Mutations in a minibinder against an Actinomycetes siderophore-interacting protein

The target is a siderophore-interacting protein C-terminal domain-containing protein from Actinomycetes.

Target sequence: MGSKFRLPDPLPSEFIIFGDTASLSAINSLLDAIGDTPARVWLEWQRESDRDIPVHVSDTVTVTWLERINDGQLLREIAEQITCPPGAFAWVGCDGLTTRSIMQTIRGRHALPKTSIKAQAYWK

Starting binder sequence: MKYTLKQLEKALKKDPDMPKYDFYVAANYYLVGGSKKDAKALGKVLAKESPKRLKQFKKMIKDF

Modelled complex:
């Protein structure tokens, strides 16, 4: 399921990561692979117990859990509001519609090129 | 957390009508770091245990 993702080379200045419980195992694999590269992670939960699943954080990684409201409204709002500096890499692994919406925002509003974005649906 | 294929097969036998989201979570946890062989193996289990989820699974991997 998107098993061929390769880390950008060179590594970006930071990772901007959107996901949920269905993509968390892939996100943890990414976090394990990026060393000290900073990452900002937003994770959508549907059951409060989802927040008990470990996230492989480090001193350079921040994680924010958010309830799924209105079919992904909170993640879409965060994608619109964040600062996305040049050299960032965006990883988006949500439901189909949320993934597409966030990818479009990051590419359009924040002008991040397609080569700096990995967007993949993890459920529909 | 990771699922093995045997764990997913056992869960499907216990609850063939597993909620859709729970199925997607488990399938993605099994497939993380996996190959096309792993996807084929899951497809075989689903063909036997849950044709409904096989259909959903095929749609899911078609986009990847």

All structures and binding outcomes described here are computed, not measured.

Under Y24N, L31V and F57L, the interface is predicted to become weaker than in the starting design, which remains the baseline (the best design so far). Binder Y24 originally rests against target W123, and L31 against target M1, while F57 has no stable contact. The candidate cannot be docked with confidence, but smaller side chains plausibly cover those hydrophobic residues less well.

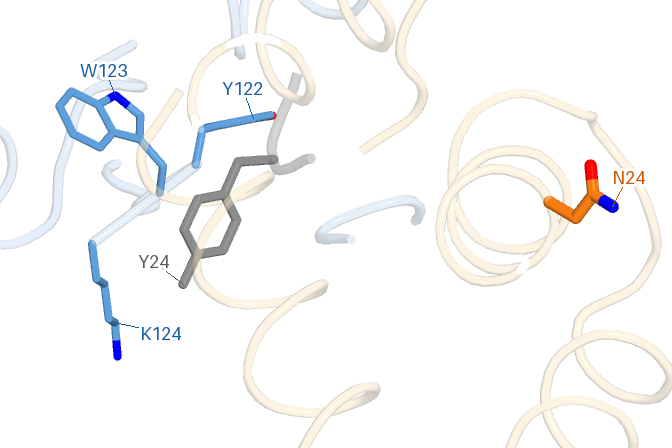
Y24N, overlaid on the baseline pose near target Y122, W123 and K124, with the old side chain gray, the new one orange and target residues blue. Each close-up shows one of several predicted models, with close polar atoms joined by dashes; the description keeps to bonds found in a majority of the models.

In the model, E9K, V32F and G34K amount to a loss for binding, and no reliable pose emerges. In the baseline, binder V32 lies against target S25 and A26, and the G34 backbone hydrogen-bonds to target S3. Replacing glycine may restrict this loop, although no mutation is isolated.

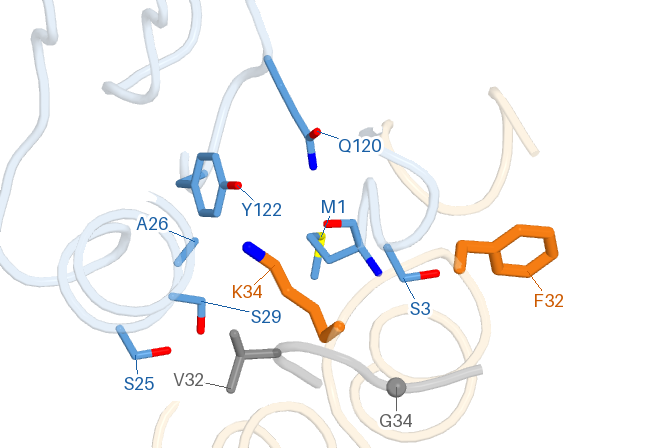
V32F and G34K, overlaid on the baseline pose near target S3, S25 and A26.

N28W, G34L and F64Q, compared with the baseline, are predicted to reduce affinity. The placement is again uncertain. Tryptophan may be too bulky where binder N28 hydrogen-bonds to the target Y122 backbone, and glutamine removes the F64 ring that meets target M1 and A121.

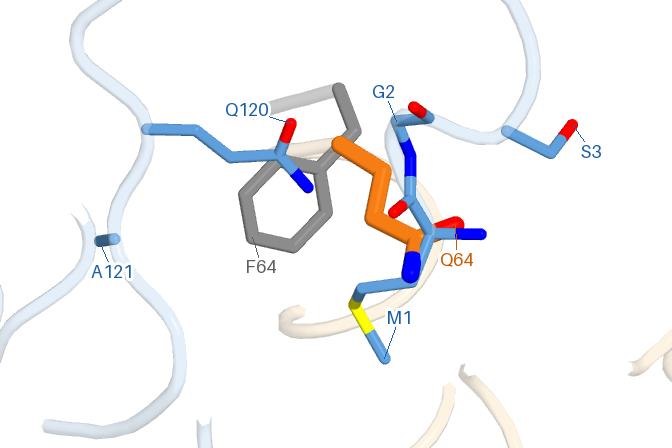
F64Q, overlaid on the baseline pose near target M1 and A121.

Under L5E and Y29F, the interface is predicted to become much stronger, and this candidate becomes the baseline. Binder Y29, on helix 2, hydrogen-bonded to the target T21 backbone and touched S25. Without the hydroxyl, the ring nestles against target T21, L24, S25 and I53, suggesting that this patch suits a nonpolar group. The pose shifts, and binder N28 gains a hydrogen bond to the target A22 backbone. E5 only grazes target K124, but its contribution cannot be separated.

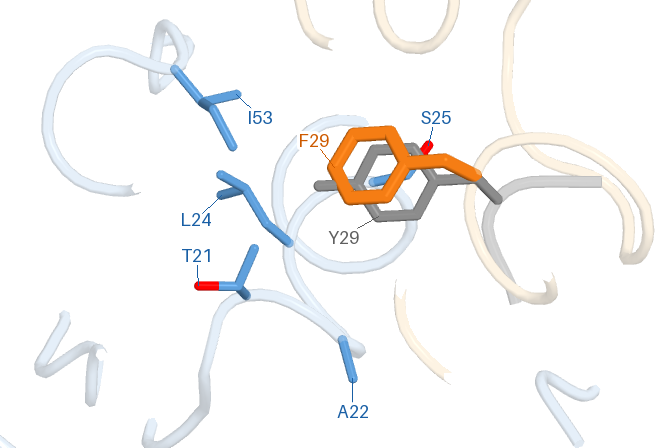
Y29F beside target T21, L24, S25 and I53.

Y24H, E49D and D63A together are a predicted loss for binding. Binder H24 keeps the contact with target W123 but, unlike the larger tyrosine, misses M1. D49 gains a hydrogen bond to target S49 and no longer sits close to the like-charged target D52, which apparently does not compensate. Binder position 63 makes no lasting contact in either form.

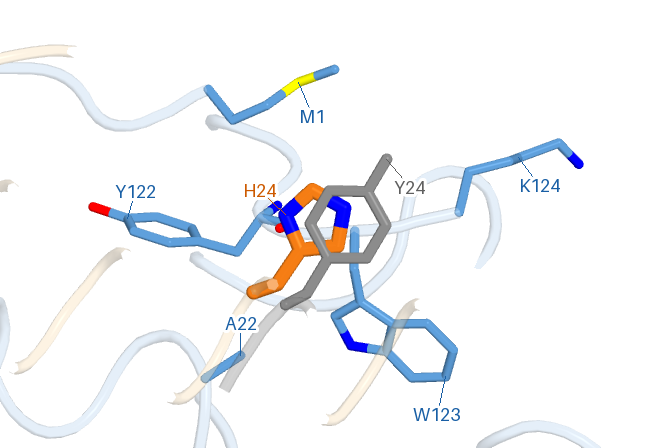
Y24H beside target M1 and W123.

Y24F, N28G and F29Q, relative to the baseline, are predicted to reduce affinity sharply, with no dependable pose. All lie on binder helix 2. Glycine removes the amide that bonds to the target A22 backbone and may destabilize the helix, while glutamine puts a polar group where F29 meets target L24 and I53.

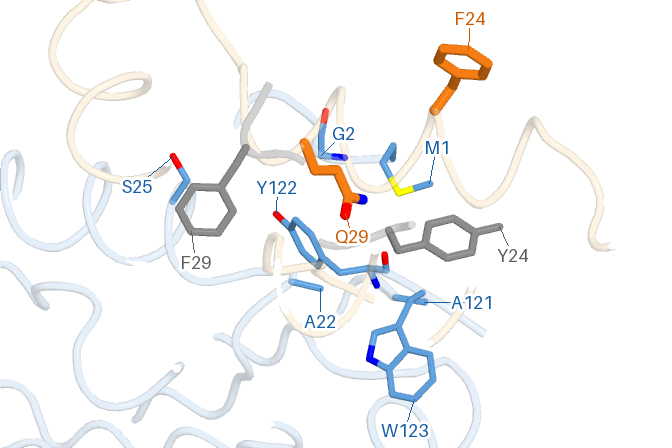
Y24F and F29Q, overlaid on the baseline pose near target S25, Y122 and W123.

Under E5D, Y24A and F29Q, the interface is expected to become much weaker. The complex is too uncertain to assign contacts. Binder E5 was peripheral, so the likelier cause is removal of the rings that cover target M1 and W123 on one side and L24 and I53 on the other.

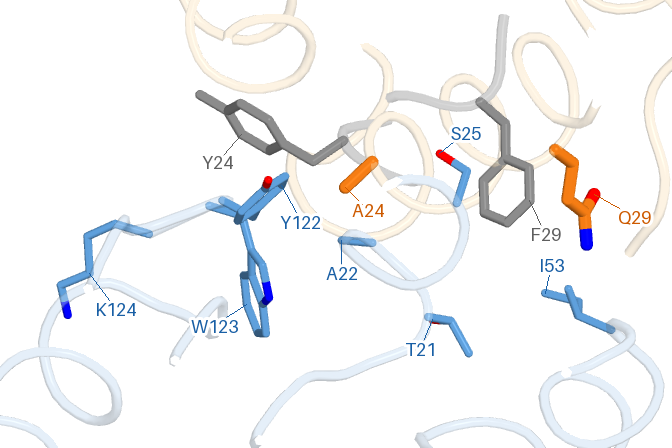
Y24A and F29Q near target T21, S25, I53 and W123.

By prediction, V25I, D38E and L42Y are a large loss for binding, also without a trustworthy pose. In the baseline, binder V25 fits against target T21 and A22, D38 hydrogen-bonds to target S25, N28 and H56, and L42 meets target I53. Each replacement is larger, so even conservative changes may crowd these sites.

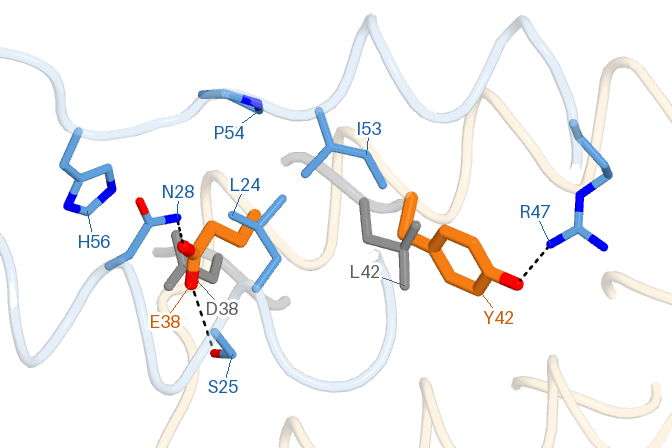
D38E and L42Y near target S25, N28, I53 and H56.

P19W, F29Q and K37L are predicted to leave affinity far below that of the baseline. Binder P19 only skimmed target R47, and K37 lay against target H56. The new complex is poorly defined, as in both earlier candidates carrying F29Q, which points toward the lost ring without isolating it.

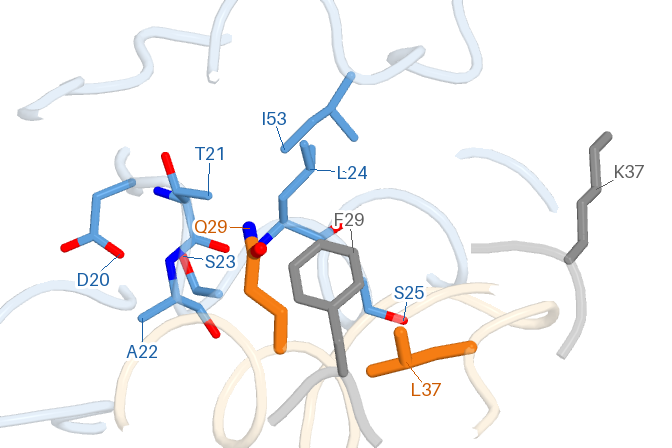
F29Q and K37L, overlaid on the baseline pose near target T21, L24, S25 and I53.

Under Y24H, A26F and R53P, the modelled interface becomes much weaker. Binder H24 again misses target M1, although it hydrogen-bonds to the Y122 backbone. P53 gives up the arginine's salt bridge to target D50, and binder D38 loses its hold on target S25. Binder F26 finds no target partner, so its bulk, like the rigid proline, may instead disturb the fold.

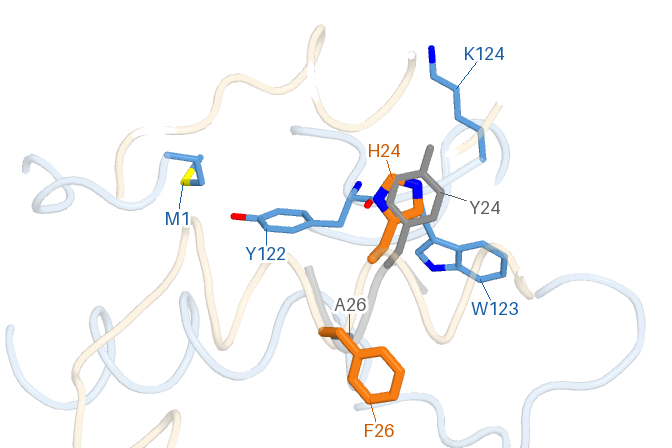
Y24H and A26F near target M1, Y122 and W123.

L8A, E9D and L42F are a computed gain for binding and are carried into the baseline. Binder F42, on helix 3, meets target I53 as leucine did, perhaps with a broader nonpolar face. D9 keeps the salt bridge to target K124, and A8 stays off the interface. Binder E49 gains a hydrogen bond to target S49 while D38 loses one to target S25, so the contacts do not clearly explain the gain.

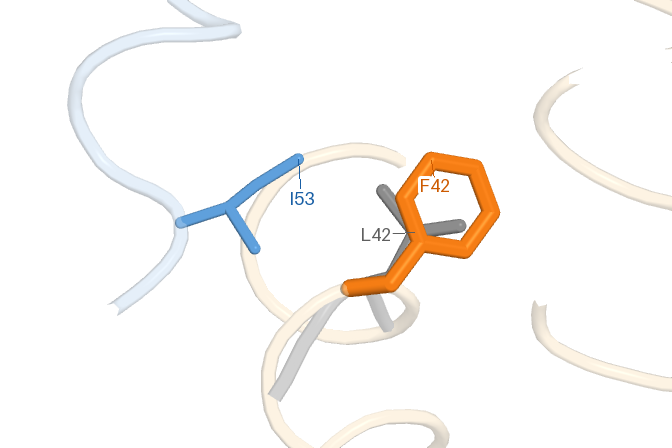
L42F beside target I53.

L31T, V32F and R53Y, compared with the baseline, are predicted to enhance affinity and are also retained. Binder V32 had no persistent contact in this pose, whereas F32 reaches from its loop to target G2, A26 and Y122. Y53 removes a positive charge near target R47, and T31 brushes target M1. Added packing and reduced repulsion could both help. V32F earlier accompanied a predicted loss, so its companions or the surrounding sequence seem to matter.

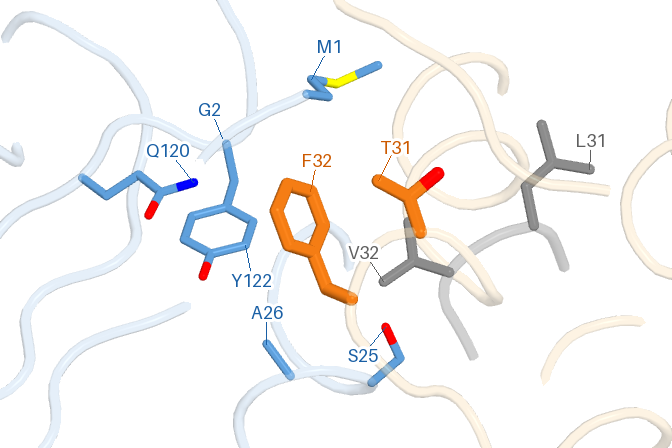
V32F and L31T near target M1, G2, A26 and Y122, with the old binder overlaid on the new pose.

Under D22E, K37D and F42L, the interface is predicted to become much weaker. Binder E22 preserves the salt bridge to target R47, and D37 loses only a marginal contact with target H56. The clearest change is at binder position 42, where phenylalanine now spans target L24, S25 and I53 but leucine scarcely reaches I53. This supports a role for the ring.

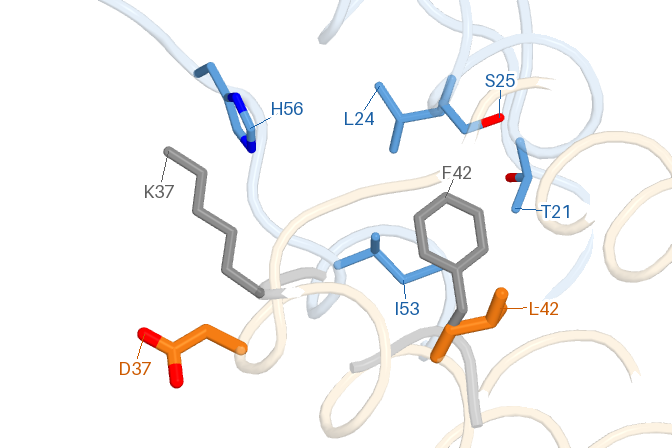
F42L and K37D near target L24, S25, I53 and H56.

In the model, F32N and K48N are a large loss for binding. Binder N32 abandons target G2, A26 and Y122 and merely grazes S25 and S29. Because binder K48 had only a faint contact with target S49, the missing aromatic surface is the more probable cause.

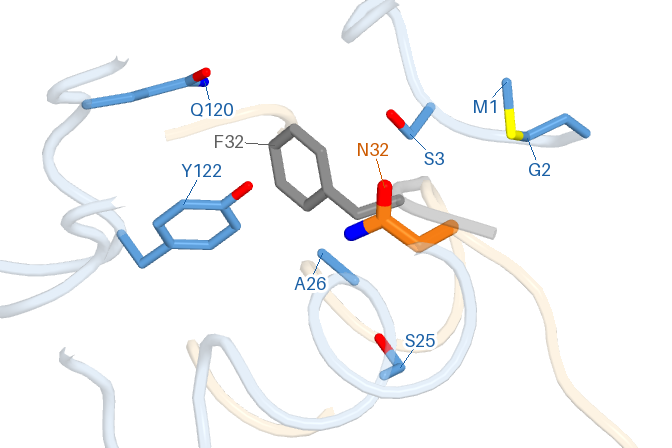
F32N near target G2, S25, A26 and Y122.

K20F, Y21F and F32Y, set against the baseline, are predicted to reduce affinity. Binder F20 meets target W123 but loses the hydrogen bond to the K124 backbone. Binder F21 keeps the tyrosine's packing but not its hydrogen bonds to the backbone of target T21 and A22. Y32 adds hydrogen bonds to target Q120 and Y122, apparently too little to offset these losses.

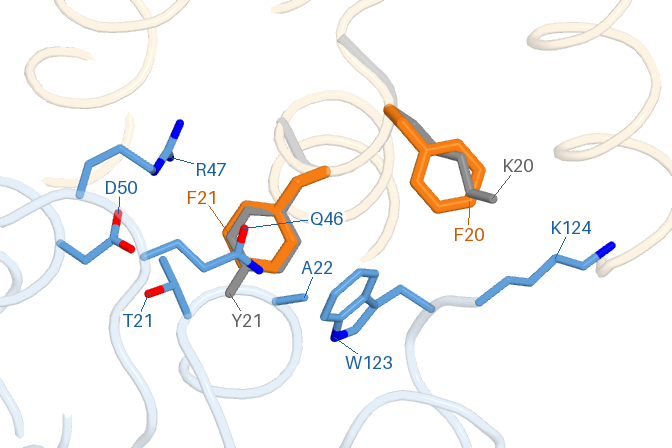
Y21F and K20F near target T21, A22, W123 and K124.

Under K20I and G33D, the computed interface becomes much weaker. Binder I20 cannot donate a side-chain hydrogen bond and loses contact with target K124. D33 gains contacts with target A26 and S29, but binder F32 and N28 lose their respective packing and hydrogen bond with target Y122. Replacing the glycine may reshape the loop that positions F32.

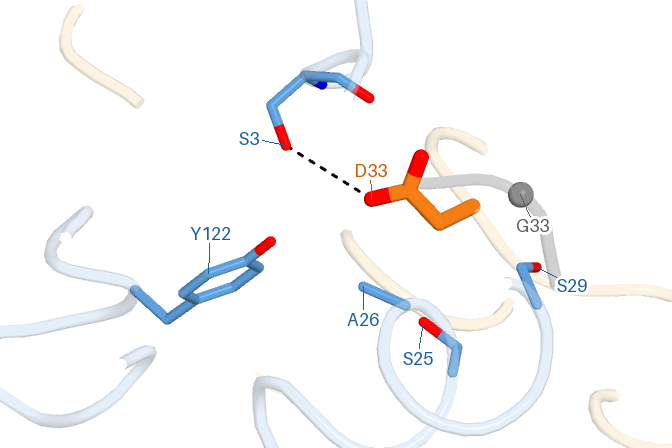
G33D near target S25, A26, S29 and Y122.

Y21I, Y24H and N28S are a large predicted loss for binding. Binder I21 forfeits the hydrogen bonds to target T21 and A22 and no longer reaches R47. Binder H24 again misses target M1, and S28 bonds to the backbone of target A22 but not Y122. The smaller side chains seem unable to bridge the same target residues.

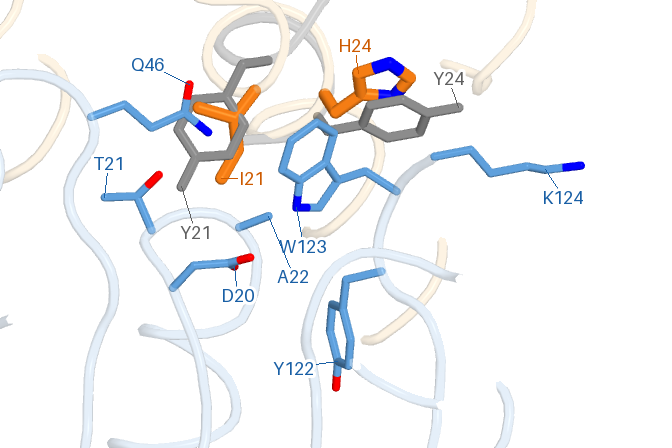
Y21I and Y24H near target T21, A22, Q46 and W123.

D9E, Y24E and V25A, compared with the baseline, are predicted to reduce affinity greatly. Binder E24 hydrogen-bonds to the target M1 backbone but places a charge against W123, while binder A25 meets target T21 and A22 with less surface. Binder positions 5 and 9 both lose their salt bridges to target K124. E9 formed that bridge in earlier baselines, so its length alone is an unlikely explanation.

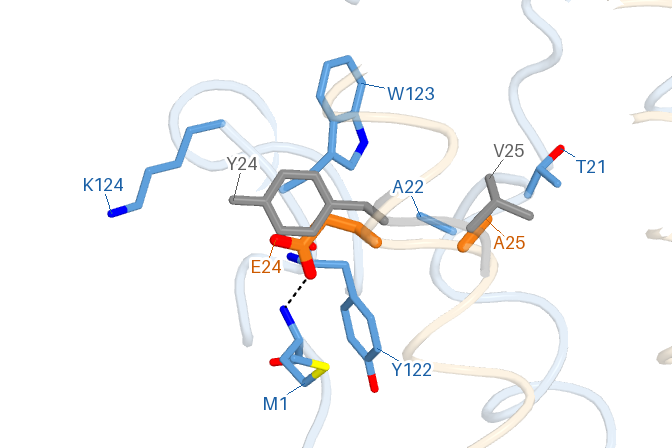
Y24E and V25A near target M1, T21, A22 and W123.

Under Y21W and G33F, the interface is expected to become much weaker. The pose shifts, and binder W21 only brushes target W123, losing the tyrosine's network around target T21, A22, Q46 and R47. F33 finds target F5, but binder F32 leaves target Y122. Either bulky replacement could displace the binder.

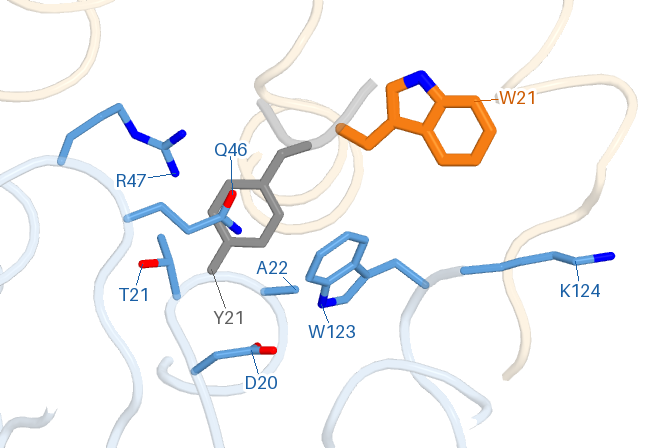
Y21W near target T21, A22, Q46, R47 and W123.

The best design carries L5E, L8A, E9D, Y29F, L31T, V32F, L42F and R53Y. It has a confidently modelled interface and is predicted to bind much better than the starting design.

Final binder sequence: MKYTEKQADKALKKDPDMPKYDFYVAANFYTFGGSKKDAKAFGKVLAKESPKYLKQFKKMIKDF

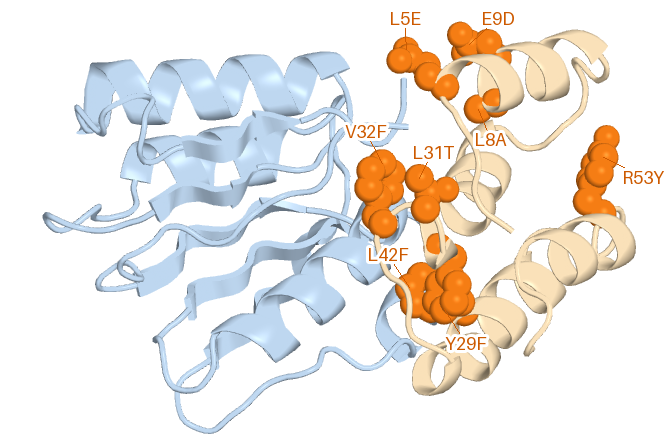
The final complex, with the target pale blue, the binder pale orange and side chains that differ from the start shown as orange spheres.

Although every candidate combines mutations, the predictions consistently favor an interface centered on binder helix 2. There, Y21 supplies a ring and a hydroxyl for target T21 and A22, Y24 covers target M1 and W123, and the compact V25 fits against target T21 and A22. Binder N28 offers an amide to the backbone of target A22 and Y122. Phenylalanine is favored at binder positions 29 and 42, along the target surface formed by L24, S25 and I53, and at position 32, against target A26 and Y122.

Around this core, the predictions favor acidic binder residues at positions 5 and 9 for target K124, at 22 for target R47 and at 38 for target N28 and H56, together with K20 for the target K124 backbone. They disfavor smaller or more polar replacements for the interface rings, any tested substitute for Y21, and side chains in place of the binder's loop glycines G33 and G34.